# Designing a minibinder against HypA

The target is HypA, a nickel-handling protein that helps hydrogenases mature. Its site consists of a helix, a nearby strand and the loops that follow them.

Target sequence: MHEITLCQRALELIEQQASAYGAKRVTAVWIKIGAFSCVETSALSFCFDLVCRGTIAEGCKLHLEEQEAECWCEHCQQYVTLLTHRVRRCPQCHSDTLRIVADDGLQIRRIEIDETED

Starting binder, 63 residues: MKIEIVIDKNGRLYLVISLLGKEIILDPEKGKKVFKAFRKEYKGKNEEEAYRLLLEFIEKFNQ

Co-folded model of the target and the binder:
Amino acid sequence: MHEITLCQRALELIEQQASAYGAKRVTAVWIKIGAFSCVETSALSFCFDLVCRGTIAEGCKLHLEEQEAECWCEHCQQYVTLLTHRVRRCPQCHSDTLRIVADDGLQIRRIEIDETED
Amino acid sequence: MKIEIVIDKNGRLYLVISLLGKEIILDPEKGKKVFKAFRKEYKGKNEEEAYRLLLEFIEKFNQ
């Protein structure tokens, strides 16, 4: 349910941007996923494929990238970047006082369009 | 030829056209005008001809 809602929103944005250039087809999309979104990539890819059927993005290649996790360290009073979401300790002071910076979970970075039929 | 829409950190959209091993990056407003004109005329041309045509439209709308 959550993945399909994200895919529907992603498709709306993709269509909106591609239509601004009069594109007939979307052949590839690059999407960054927030590190704390708890989105399972295979489920997201499956839902995206289903949502895109019958649209200009049908059959497009999906490229998923995980964003680095940015957090606020209460002990250090500064922003830090975690290499993995599995360990929630500040890389500077090793405290567990990190607070997650909110993000939208999904960012479209690049859309490849096709002007011609095969 | 490859045509991409690239979104930067601020949400600004750029049109990127890759042709003859070169990337041509156009800002959103100019890119729409150039691309609209270019797409009507590039069919049937080889990459060198298409590149020259693209540059012609870039110059035409570079006012």

All structures and outcomes here are model predictions, and experiments might tell a different story. Each candidate alters the binder and is compared with the working design, the best one so far.

## Facing the target's helix

What follows from Ile5→Thr + Leu15→Arg + Phe35→Met? All three original residues touch target Tyr21, with Ile5 also meeting Gln17 and Phe35 meeting Glu115. The candidate ranks far lower. It finds no reliable pose, perhaps because several hydrophobic partners of the tyrosine change at once.

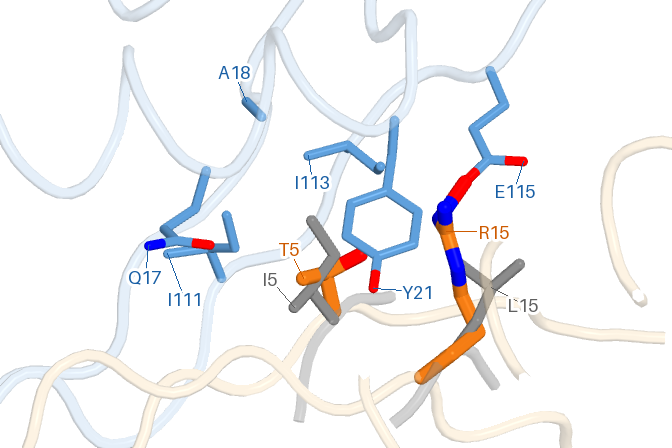
Ile5→Thr and Leu15→Arg near target Gln17 and Tyr21, with old side chains gray, new ones orange and target residues blue. In every panel, a dashed line is a polar contact in that particular model; the text goes by what most predictions agree on, which may be fewer bonds.

How does Ile5→Thr + Leu13→Glu + Lys32→Arg fare? Alongside Ile5, binder Leu13 touches target Gln17, and Lys32 lies against Tyr21. The combination is predicted to impair binding severely. No dependable pose remains to show which substitution matters.

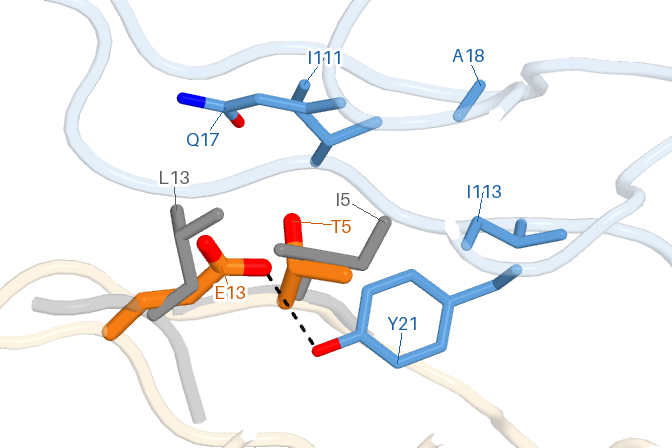
Ile5→Thr and Leu13→Glu beside target Gln17 and Tyr21.

And Ile5→Thr + Lys43→Ile? Binder Lys43 has no lasting target contact, whereas Ile5 is central. This candidate ranks lower. Thr5 keeps the backbone hydrogen bond to target Ile111 and adds a bond to Gln17, but binder Ile7 loses contact with target Ile108 and Arg109. Since Ile43 only grazes the target, reduced hydrophobic bulk at position 5 is the likelier cause.

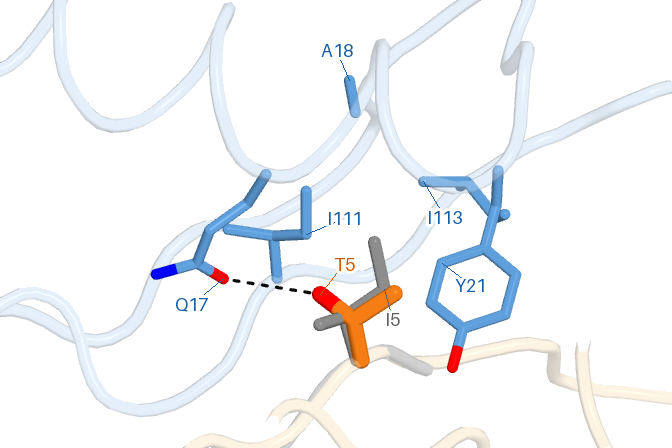
Ile5→Thr among target Gln17, Tyr21 and Ile111.

What about Leu15→Phe + Phe35→Tyr + Arg39→Lys? Binder Leu15 and Phe35 flank target Tyr21, while Arg39 bonds to the backbone of Tyr21 and Gly22 and forms a salt bridge with Glu115. The change is computed to be unfavorable. Both new rings touch Tyr21, and Tyr35 hydrogen-bonds to Glu115, but Lys39 retains only the Gly22 bond. Arginine's broader charged group may bridge these partners better.

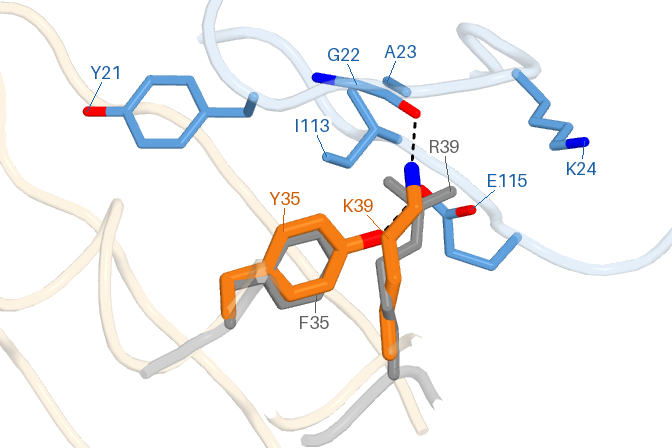
Arg39→Lys and Phe35→Tyr near target Tyr21, Gly22 and Glu115.

Where does Ile5→Lys + Asp8→Pro + Tyr42→Ile lead? Binder Ile5 rests against the target's helix, while Asp8 and Tyr42 merely brush target Arg109 and Glu115, respectively. It ranks far lower, with no convincing pose. Burying a charge at position 5 could be costly, as could placing proline in a strand.

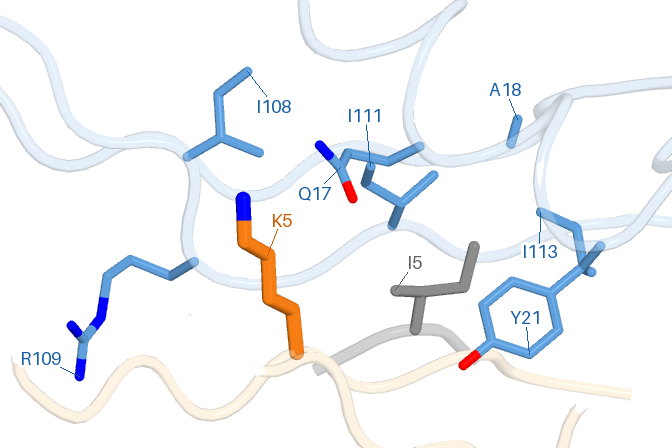
Ile5→Lys, laid onto the earlier design's pose, near target Gln17, Tyr21 and Ile111.

## Along the paired strands

What happens with Glu4→Gly + Gly31→Ser? Binder Glu4 forms a salt bridge with target Arg110 but sits near the like-charged Glu112, and Gly31 skims Tyr21. The ranking is essentially unchanged, so the starting binder stays. Ser31 hydrogen-bonds to Tyr21, and binder Glu23 now pairs with Arg110. These gains, with the repulsion removed, may offset the lost contacts.

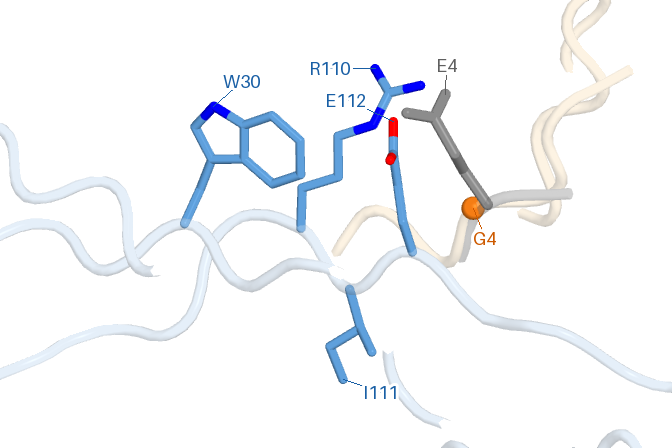
Glu4→Gly opposite target Arg110 and Glu112.

How does Ile3→Trp + Glu4→Asp + Ile7→Val compare? Binder Ile3 touches target Ile113 and Glu115, Glu4 lies by Arg110 and Glu112, and Ile7 meets Ile108 and Arg109. The set is predicted to impair binding. Trp3 reaches target Ala23, and Asp4 keeps both the attraction and the repulsion. Val7 loses its side-chain packing and binder Phe35 leaves Glu115, but no single cause is isolated.

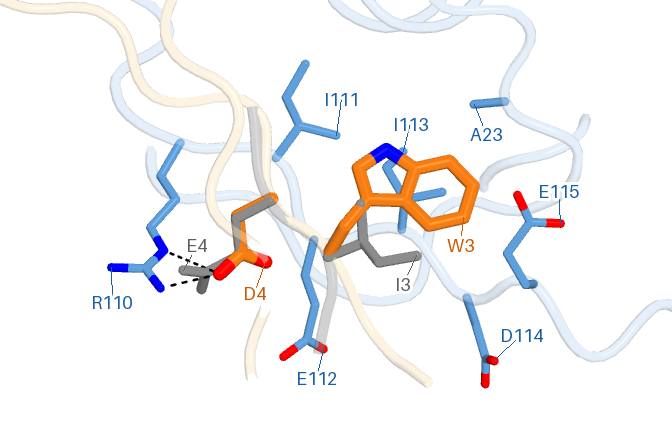
Glu4→Asp and Ile3→Trp facing target Arg110, Glu112 and Ile113.

What does Lys2→Arg + Lys32→Arg do? These lysines lie against target Glu112 and Tyr21, respectively. The pair is computed to be favorable and is carried into the working design. Arg32 still touches Tyr21, while Arg2 only grazes Glu112, so the contacts do not explain the gain.

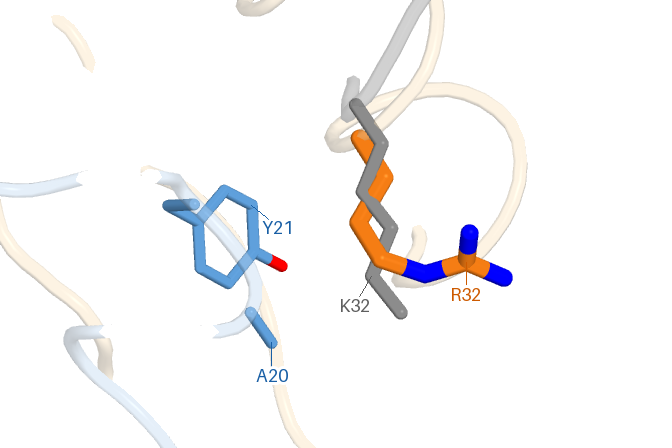
Lys32→Arg beside target Ala20 and Tyr21.

What comes of Glu4→Asn + Asp8→Ser + Arg39→Ala? Binder Glu4 and Arg39 form salt bridges with target Arg110 and Glu115, and Asp8 has a backbone hydrogen bond to Arg109. The candidate ranks lower. Asn4 still hydrogen-bonds to Arg110, but Ser8 loses contact and Ala39 hardly reaches the target. Losing the arginine's bonds plausibly contributes, as with Lys39.

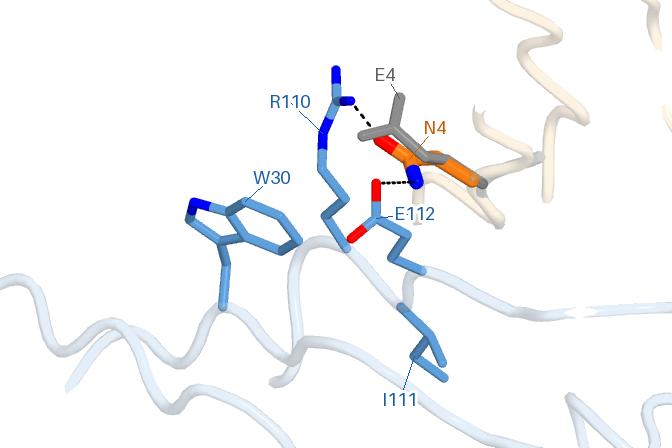
Glu4→Asn near target Arg110 and Glu112.

How about Ile5→Arg + Asp8→Ser + Lys9→Asn? Binder Ile5 touches target Gln17 and Tyr21, while Asp8 and Lys9 lie by Arg109. This is computed to be strongly unfavorable. No trustworthy pose emerges, consistent with position 5 needing a hydrophobic side chain.

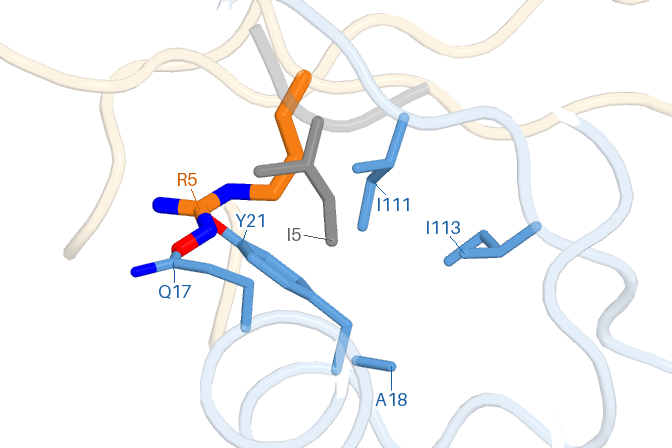
Ile5→Arg among target Gln17, Tyr21 and Ile111.

What is the effect of Ile3→Pro + Phe35→Gln? Binder Ile3 pairs its backbone with target Ile113, and Phe35 rests against Tyr21. The candidate ranks far lower and has no settled pose. Proline lacks the amide hydrogen used in strand pairing, and glutamine replaces a hydrophobic ring, so either could be responsible.

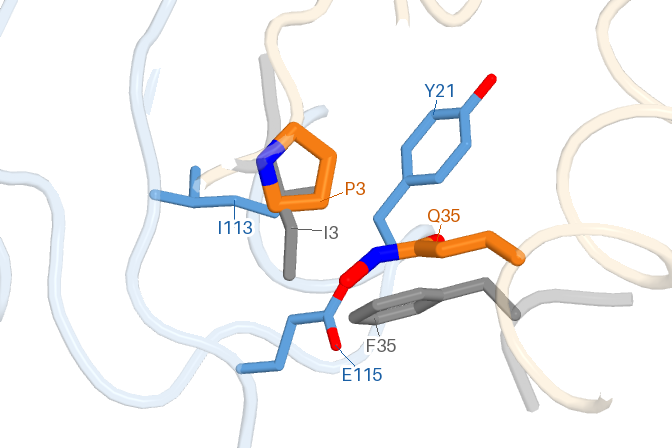
Ile3→Pro and Phe35→Gln near target Tyr21, Ile113 and Glu115.

And Ile7→Ser + Lys9→Arg? Binder Ile7 touches target Ile108 and Arg109, and Lys9 brushes the latter. Predicted binding is about the same, and neither substitution is kept. Ser7 preserves the strand pairing and hydrogen-bonds to the backbone of both target residues, perhaps compensating for its smaller size. Arg9 only skims target Glu70 and Gln107.

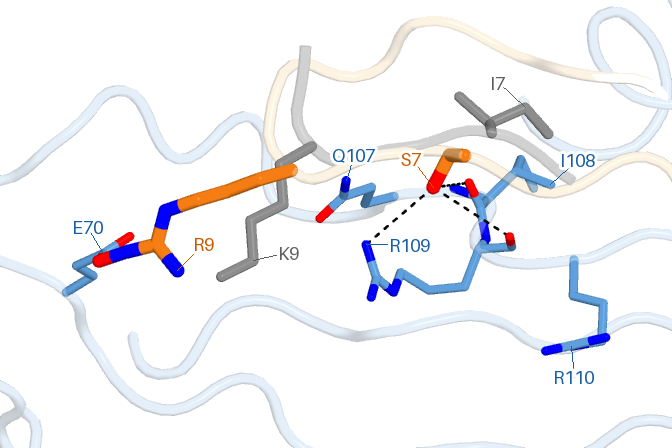
Ile7→Ser and Lys9→Arg near target Glu70, Gln107, Ile108 and Arg109.

## Around target Tyr21 and Arg110

What does Leu13→Ser + Pro28→Ala bring? Binder Leu13 contacts target Gln17, and Pro28 lightly touches Tyr21. The pair is predicted to improve binding and joins the working design. Ser13 hydrogen-bonds to Tyr21, binder Ile5 gains target Ile113, and Arg32 gains Ala20, although Arg39 loses its bond to the Tyr21 backbone. A small hydroxyl may suit this spot, but Ala28, still a marginal contact, could also help.

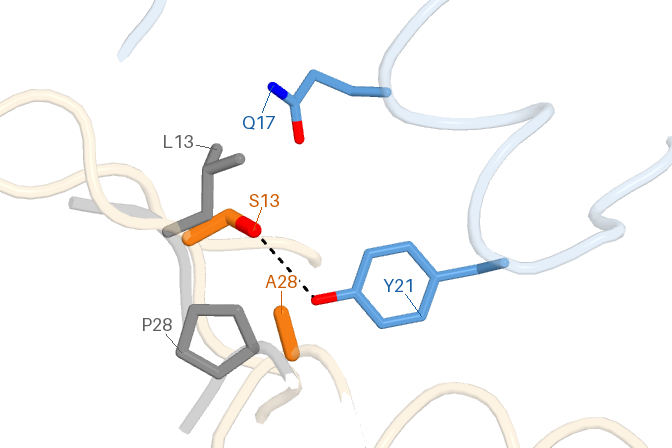
Leu13→Ser and Pro28→Ala beside target Gln17 and Tyr21.

How does Glu4→Phe + Val6→Asp + Tyr42→Ile turn out? Binder Glu4 holds the salt bridge to target Arg110, Val6 leans against that arginine, and Tyr42 grazes Thr116. The candidate ranks higher, and all three substitutions are carried forward. Asp6 takes over the salt bridge, Phe4 spreads across target Trp30, Arg110 and Glu112, and Ile42 stays peripheral. Moving the acid along the strand may preserve the attraction while keeping it away from Glu112.

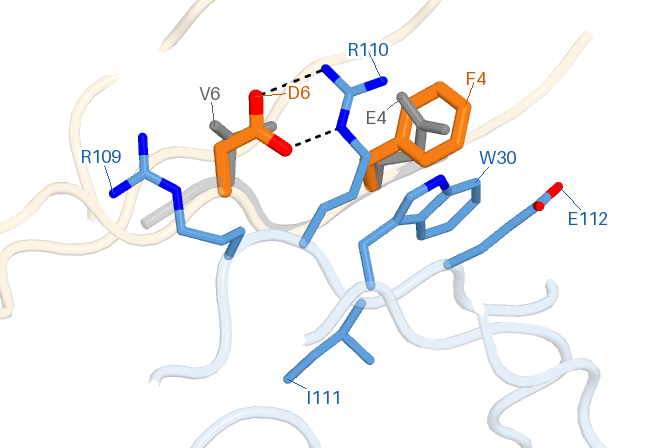
Glu4→Phe and Val6→Asp facing target Trp30, Arg110 and Glu112.

## The rim of the interface

What follows from Lys40→Arg + Lys43→Arg? Neither binder lysine holds a steady target contact. The change is computed to be neutral and is not kept. Arg43 just reaches target Asp118 and Arg40 stays clear, so both probably remain largely in solvent.

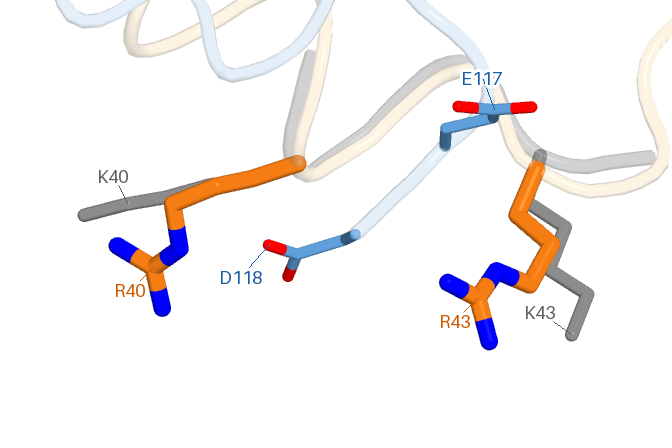
Lys43→Arg and Lys40→Arg, with target Glu117 and Asp118.

What about Phe4→Ile + Ile42→Val? Binder Phe4 touches target Trp30, Arg110 and Glu112, while Ile42 brushes Glu115. The candidate ranks about level, leaving the working design in place. Ile4 loses Trp30, but Val42 contacts Glu115, and binder Arg39 gains contacts with Glu115 and the Glu117 backbone. The ring may be dispensable, or these gains may mask its loss.

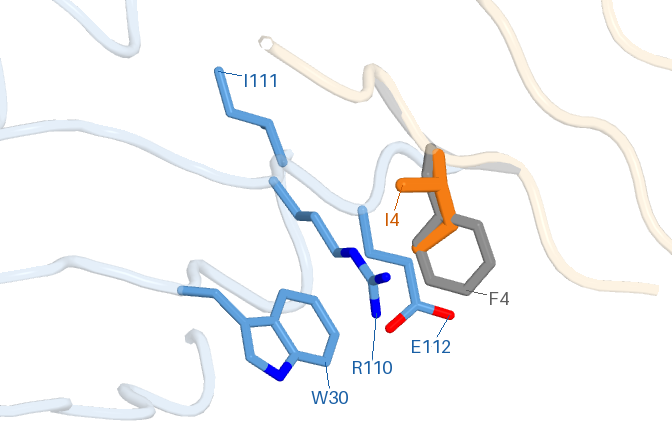
Phe4→Ile near target Trp30, Arg110 and Glu112.

## What HypA wants from a binder

The best design carries Lys2→Arg + Glu4→Phe + Val6→Asp + Leu13→Ser + Pro28→Ala + Lys32→Arg + Tyr42→Ile. It ranks far higher than the start, with a confidently predicted interface.

Final sequence: MRIFIDIDKNGRSYLVISLLGKEIILDAEKGRKVFKAFRKEIKGKNEEEAYRLLLEFIEKFNQ

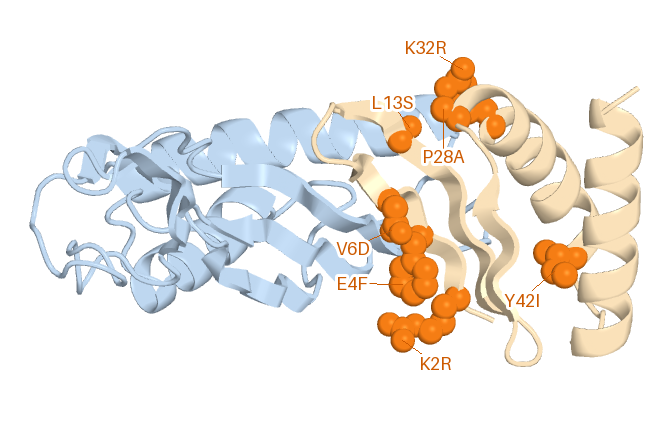
The final complex, with the target pale blue, the binder pale orange and side chains that differ from the start as orange spheres.

The predictions favor a binder strand whose residues 3, 5 and 7 pair their backbones with target Ile113, Ile111 and Arg109. Isoleucine suits positions 3 and 5, while position 7 appears to tolerate serine. Around target Tyr21, they favor hydrophobic Ile5, Leu15 and Phe35, supported by Arg32 and a hydrogen bond from Ser13.

On the strand's other face, they favor an acid at binder position 6 for target Arg110, a hydrophobic residue at 4, and Arg2 near target Glu112. Binder Arg39 ties the target's Gly22 backbone to its acidic tail, pairing with Glu117 in the final model.

Although the substitutions come in groups, the predictions argue against polar or charged residues at binder position 5, proline in the pairing strand, and replacing Phe35 or Arg39.